The target is a Mis12-Mtw1 family protein from Flavobacterium.

Target sequence: MNKLEGIADSLEVKIQELFQKMENLKLENQELRLKLRYSESIILKQGGDLKKIKSELDSVKITNSLLGSDEFKRDTKLKINSLIKEIDYCIAQLSE

Starting binder sequence: SAEARRARRRLGGPLADILVYAEGRELADTSMEMIAIFKAQLAEAEANANTPEGRRALEALKRQIIADLRQFKRERLEMLADIDQ

Computed backbone of the complex, before any changes:
Amino acid sequence: MNKLEGIADSLEVKIQELFQKMENLKLENQELRLKLRYSESIILKQGGDLKKIKSELDSVKITNSLLGSDEFKRDTKLKINSLIKEIDYCIAQLSE
Amino acid sequence: SAEARRARRRLGGPLADILVYAEGRELADTSMEMIAIFKAQLAEAEANANTPEGRRALEALKRQIIADLRQFKRERLEMLADIDQ
């Protein structure tokens, strides 16, 4: 066996290892990008929700409601319970 | 949230309750949109599940989403308990 053939074989193995490492890094990158996109969307929505709540609070102070805090409470409970049902449905679908 | 609970102690009574309820309404809407985002992410991951690496990524994403959904549910149940006080 000549020396050039052995060097070429060793180089081919190293190139294959490099391609495998690149593929693994691409997979990790994809996973991190998905997680980042999720976190960014939550942060953006939370920031907007905070500003909106502040503005709505100021408006409610003006309206001076002896108004139906019971109705607001009931509406809020209904929305949260509906969300819980959707969450349970999603978990069941993913766990099948 | 911690902010809403602190405001409740400072403001007292009906105004603090309105803050808690307003936060709960907005978080419920945000969570429903986030569930739609999860479904889109799962569809993308399933489209890429042609290789063993893609399959592993899909299963990891499923586990992460289930964990996140369970945490969100816990938080919303705590919010319901706070509202009922």

All structures and binding effects described here are computed, and none is measured.

The first mutant is G24N, in the binder's second helix, where the glycine only grazes target I80. Applied to this binder, G24N is predicted to be neutral for binding. The asparagine rests against I80, but a small polar group probably gains little from a hydrocarbon neighbor. The starting design remains the incumbent, the best design so far.

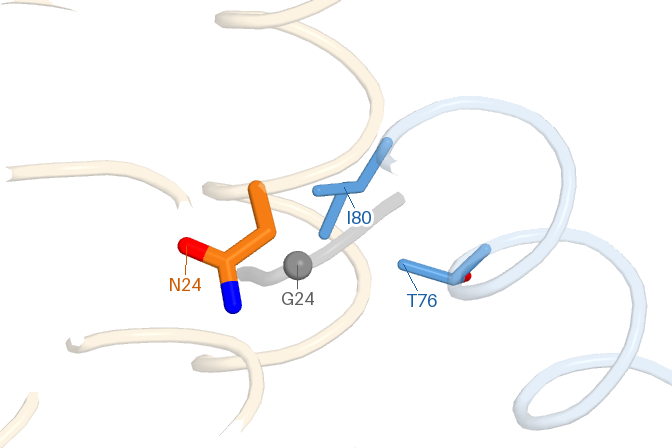
G24N beside target T76 and I80, with the old side chain in gray, the new one in orange and the target's residues in blue. The close-ups each come from a single predicted structure, whose polar contacts are dashed; the text follows the consensus of the predictions, so the two can differ.

L42Y changes a leucine farther along the second helix that lies against target L94. Taken on its own, it appears to be binding-neutral in the model. The tyrosine keeps that contact, and binder K62 also reaches L94. Either side chain seems able to cover this target leucine, and L42 stays.

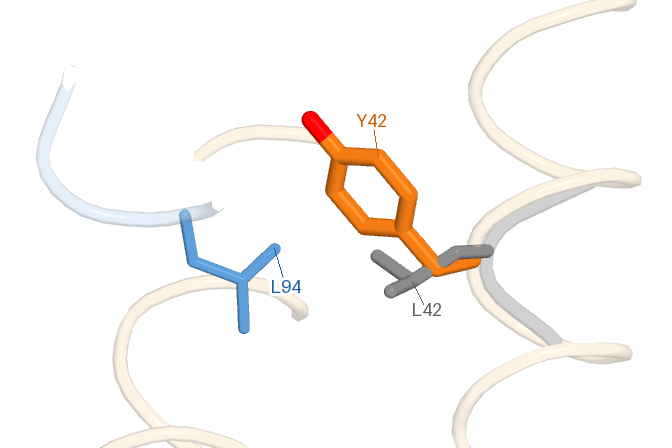
L42Y with target L94, the old binder overlaid on the new pose.

I18A+A22H alters two second-helix positions: I18 contacts target V60, while A22 just brushes target E56 and F72. After these mutations, the binder is expected to match the incumbent in affinity. The pose moves, placing A18 against target L67 and H22 loosely by L66 and F72. One modest hydrophobic contact may simply replace another. Neither mutation is kept.

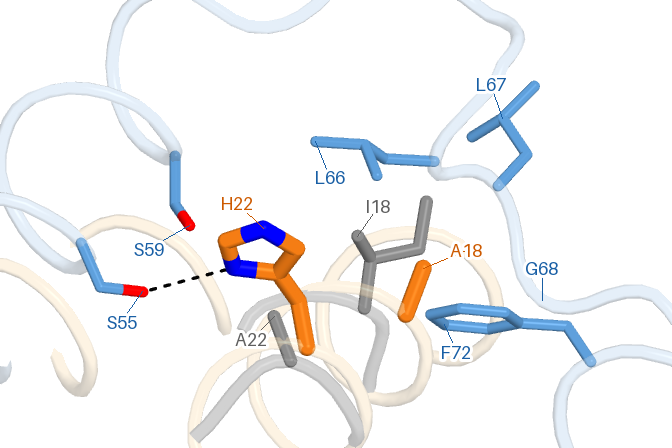
I18A+A22H among target residues including L66, L67 and F72, the old binder overlaid on the new pose.

D68Y+I83D falls in the third helix, where D68 has marginal contact with target Y38 and I83 lies along target K77. Predicted affinity for this mutant goes down, and the pair is discarded. No reliable pose emerges, so the new contacts are unknown. Replacing a nonpolar interface residue with a short, charged one could be costly, but that cannot be separated from the effect of D68Y.

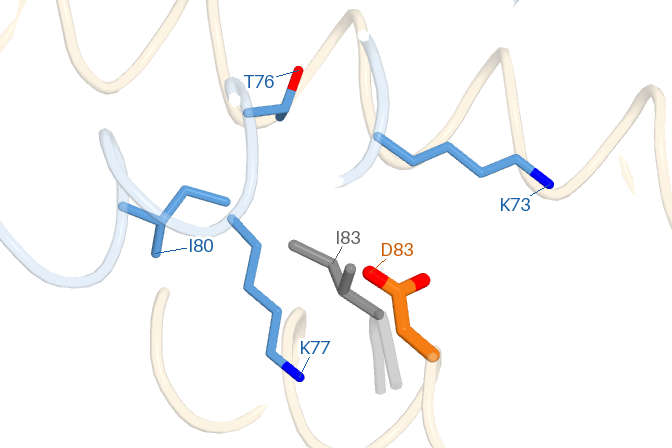
I83D with target K73, T76, K77 and I80.

In F38Q+D84N, second-helix F38 starts against target Y38, and third-helix D84 forms a salt bridge with target K77. Applied to this binder, the pair is predicted to be neutral for binding. Q38 finds no stable partner, N84 hydrogen-bonds to K77, and in the shifted pose binder K73 leaves target I87. The aromatic contact seems dispensable, and the hydrogen bond may partly stand in for the salt bridge. The incumbent is unchanged.

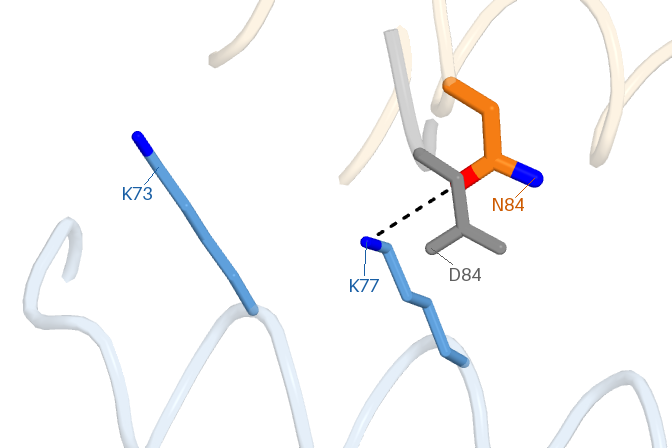
D84N with target K73 and K77.

Q64G removes a third-helix side chain that has no consistent contact with the target. Taken alone, it appears to leave computed binding unchanged. The glycine makes no contact either. Glycine generally destabilizes helices, but no cost is evident here, and Q64 is retained.

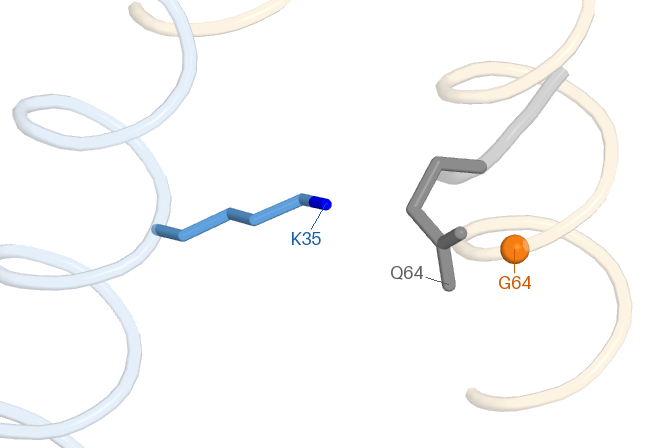
Q64G with target K35.

E33Y+R70M replaces a second-helix glutamate with no regular target partner and a third-helix arginine that skims target I91. After both mutations, predicted affinity is on a par with the incumbent's. Y33 meets target Y38, while M70 still only skims I91. The pose changes, bringing binder I18, A22 and E26 to target L57, I53 and K45, respectively. These added contacts yield no evident advantage, and the pair is not adopted.

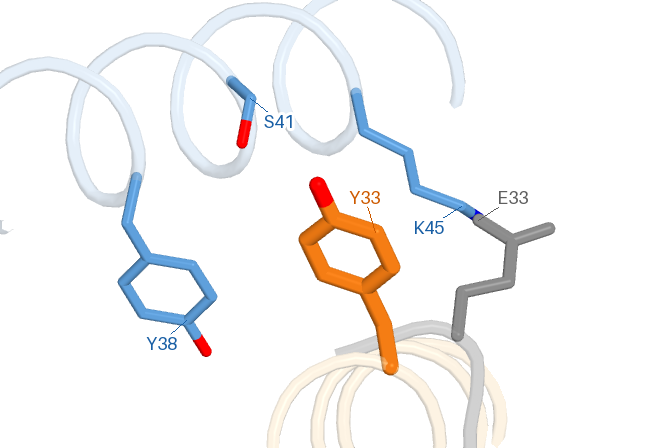
E33Y with target Y38, S41 and K45.

R76E reverses the charge of a third-helix residue that lies across target L83 and I84. Predicted affinity for the R76E mutant goes up, and it becomes the incumbent. In an adjusted pose, E76 keeps both contacts and adds target I80. Binder R25 gains a hydrogen bond to target T76, while binder M32 parts from target E86. The glutamate forms no salt bridge with the target. Its shorter side chain may fit this hydrophobic patch better, and a negative charge may suit a stretch of target helix that also carries K77 and K79.

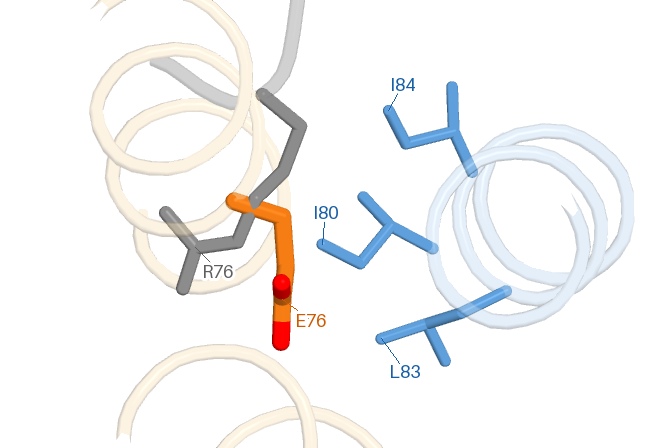
R76E with target I80, L83 and I84.

I18M+S31F changes two second-helix residues, which in the new incumbent contact target L67 and L83, respectively. Applied to this binder, the pair is predicted to be detrimental to binding, and it is dropped. Both replacements keep their partners, and binder L69 gains target C90. However, binder R25 loses its salt bridge to target D75 and its hydrogen bond to T76, and binder A28 loses target K79. This loosening of the middle of the helix may explain the decline, though either mutation could be responsible.

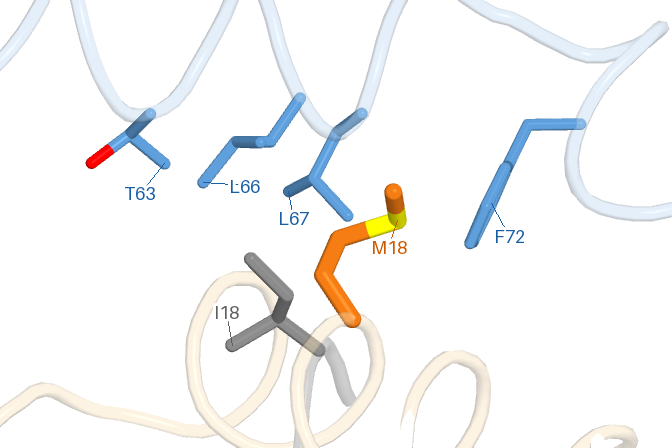
I18M with target T63, L66, L67 and F72.

P14L replaces a proline near the start of the second helix that lightly touches target N64 and L67. Taken on its own, it appears to strongly disfavor binding in the model. The binder shifts, and L14 does no more than graze target G68. Such faint contacts do not account for so large an effect. Proline's rigid backbone may help set the beginning of the helix, a job leucine cannot do. P14 stays.

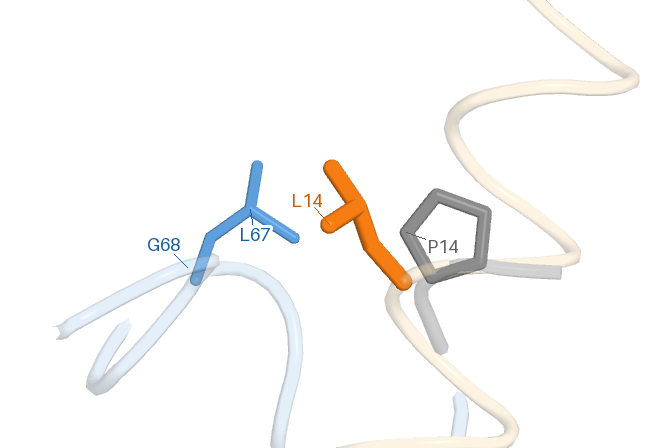
P14L with target L67 and G68, the old binder overlaid on the new pose.

R25Q+M32R moves an arginine along the second helix. R25 lies against target F72 and T76, hydrogen-bonds to T76 and forms a salt bridge with D75, but it is also close to the like charge of target K79. M32 contacts target L83. After these mutations, the binder is predicted to gain affinity over the incumbent, and both are carried forward.

Q25 keeps the F72 and T76 interactions and, although the D75 bridge is gone, now hydrogen-bonds to K79. R32 stays against L83 and adds a salt bridge to target E86. Elsewhere, binder I18 moves from target L67 to F72, binder Y21 gains target S69, and binder M79 gains target I80, while binder K73 and E76 lose I87 and I80, respectively. The likely benefit is better charge matching, with a neutral amide by the target's lysine and a positive group by its glutamate. Each mutation's share is unknown.

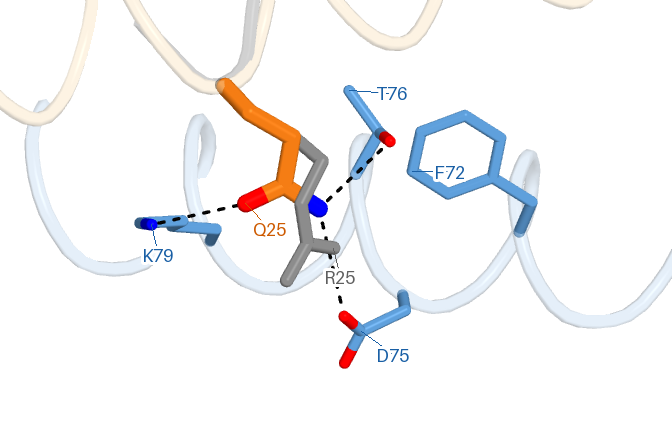
R25Q with target F72, D75, T76 and K79, the old binder overlaid on the new pose.

L80A+I83Y sits near the end of the third helix, where L80 contacts target K77 and I80, and I83 contacts target K73, T76 and K77. Predicted affinity for this mutant falls sharply, and it is set aside. A80 hardly reaches I80, and Y83 has no lasting contact. The pose shifts: binder D17 pairs with target K73, but binder Y21 loses target S69 and binder M79 loses I80. Shrinking one aliphatic residue while enlarging its neighbor probably spoils a close fit against the target helix.

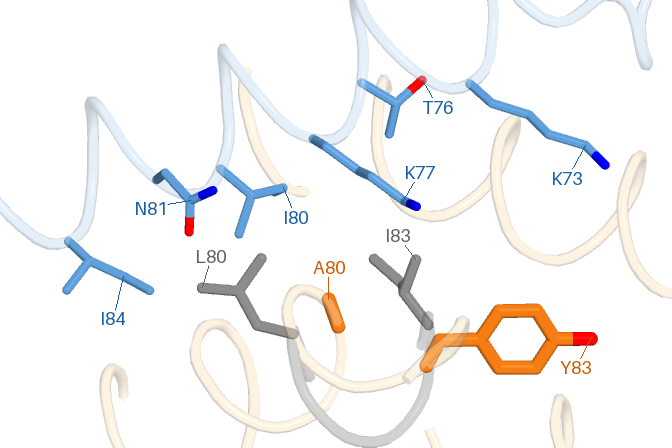
L80A+I83Y with target residues including K73, T76, K77 and I80.

E26D+E33R alters two second-helix glutamates. E26 has no persistent target contact in this incumbent, while E33 forms a salt bridge with target K45 and lies near the like-charged D49. Applied to this binder, the pair is predicted to be highly detrimental to binding and is not kept. D26 remains unengaged, and R33 lands on target I53. Binder T30 and M34 also pick up contacts in that region, while binder I18 loses target F72 and binder Y21 loses target S69 and K73. Loss of the K45 bridge may let the helix slide into a poorer position, although E26D could contribute.

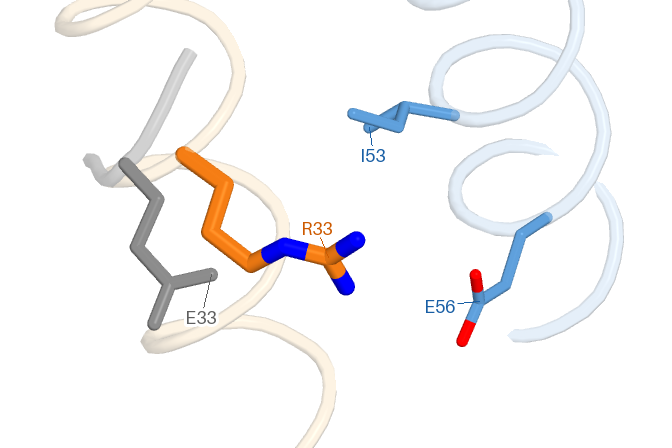
E33R with target I53 and E56, the old binder overlaid on the new pose.

E3A+S31H combines a first-helix position that has no stable target contact with the second-helix serine beside target L83. Taken together, the mutations appear to favor binding in the model, and this mutant becomes the incumbent. A3 makes no contact, H31 touches L83 only lightly, and binder E76 regains target I80. These small changes do not clearly explain the gain. Alanine's preference for helices may help, but neither mutation is tested alone.

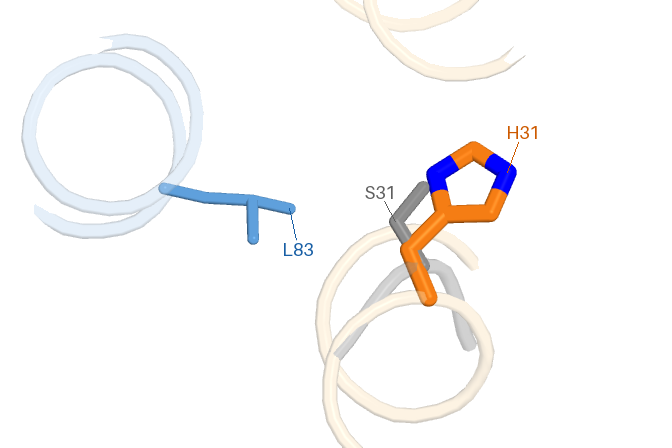
S31H with target L83.

I66F+E76F puts two aromatic rings on the third helix, where I66 contacts target L94 and E76 contacts target I80, L83 and I84. After this change, the binder is expected to lose affinity relative to the incumbent. F66 adds target I91, and F76 keeps the glutamate's partners. Binder Y21 and L69 gain contacts, but binder P14 leaves target L66, and binder Q25 loses target F72 and its hydrogen bond to K79, though it still lies against that lysine. The rings may be too bulky to leave the second helix well seated, or the charge at binder position 76 may be missed. Both are rejected.

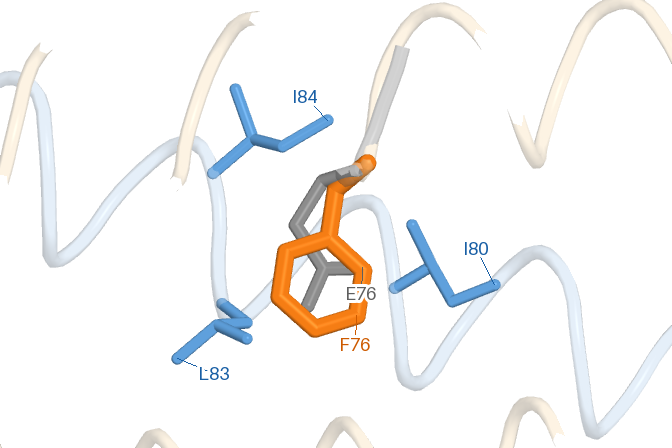
E76F with target I80, L83 and I84, the old binder overlaid on the new pose.

In Y21F+L77F, second-helix Y21 starts against target S69, F72 and K73, and third-helix L77 against target I84. Predicted affinity for this mutant stays about the same. F21 keeps F72 and K73 but loses S69, and F77 still meets I84. The tyrosine hydroxyl seems to add little, as does extra bulk at binder position 77. The incumbent stands.

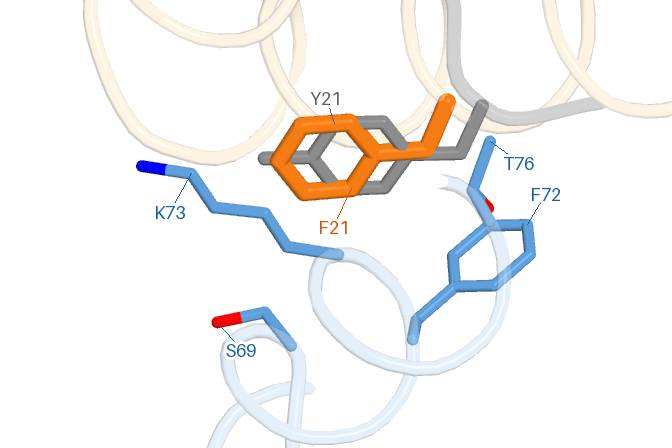
Y21F, from Y21F+L77F, with target S69, F72, K73 and T76.

Y21F+D29S pairs the same tyrosine mutation with a change at second-helix D29, which forms a salt bridge with target K79. Applied to this binder, the pair is predicted to be neutral for binding. F21 again keeps F72 and K73, S29 makes no sustained contact, and binder A28 loses K79. Binder Q25 gains a hydrogen bond to target D75, which may offset the missing bridge. Neither mutation is carried forward.

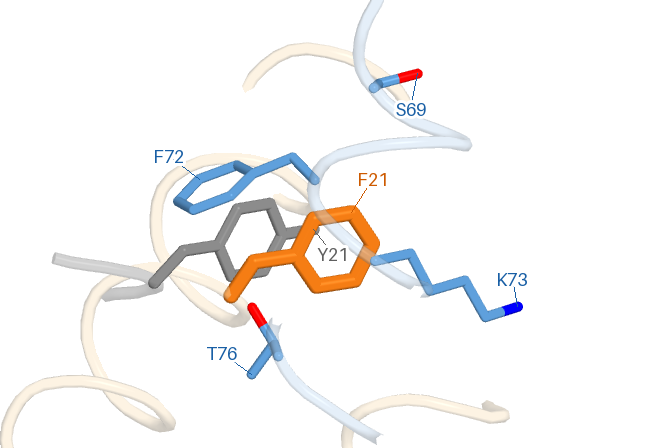
Y21F, from Y21F+D29S, with target S69, F72, K73 and T76.

The best design overall carries E3A+R25Q+S31H+M32R+R76E. It has a confidently modelled interface and is predicted to bind far better than the starting design.

Final binder sequence: SAAARRARRRLGGPLADILVYAEGQELADTHREMIAIFKAQLAEAEANANTPEGRRALEALKRQIIADLRQFKREELEMLADIDQ

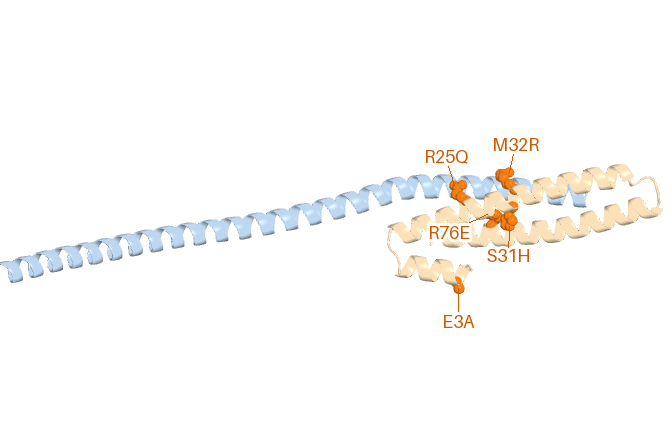
The whole final complex, with the target in pale blue, the binder in pale orange and side chains that differ from the start as orange spheres.

The predictions favor a binder that lays two helices along the target's C-terminal helical region and covers its hydrophobic residues. Binder I18, Y21 and A22 gather around target F72, with either tyrosine or phenylalanine tolerated at position 21. Binder L77, M79, L80 and I83 supply nonpolar surface along the stretch from target K73 to I84. Farther on, binder I35 and L69 cover target I87, L69 also meets I91, and binder L42, I65 and I66 surround target L94.

Polar positions are favored when they suit the neighboring charges. The preferred combination is a neutral hydrogen-bonding glutamine at binder position 25, by target T76 and K79, and an arginine at 32, by target E86. At binder position 76, glutamate is preferred to arginine even though its direct partners are hydrophobic. Salt bridges from binder K39 to target E86 and binder K73 to target D88 complete this pattern, while those from binder D29 and D84 appear more replaceable.

The predictions argue for keeping binder P14 and against shrinking L80 while enlarging I83, combining D68Y with I83D, or combining E26D with E33R. They also disfavor the bulkier pairs I18M+S31F and I66F+E76F, where existing interactions along the second helix are lost. Most of these warnings come from double mutants, so they apply most firmly to the combinations tested.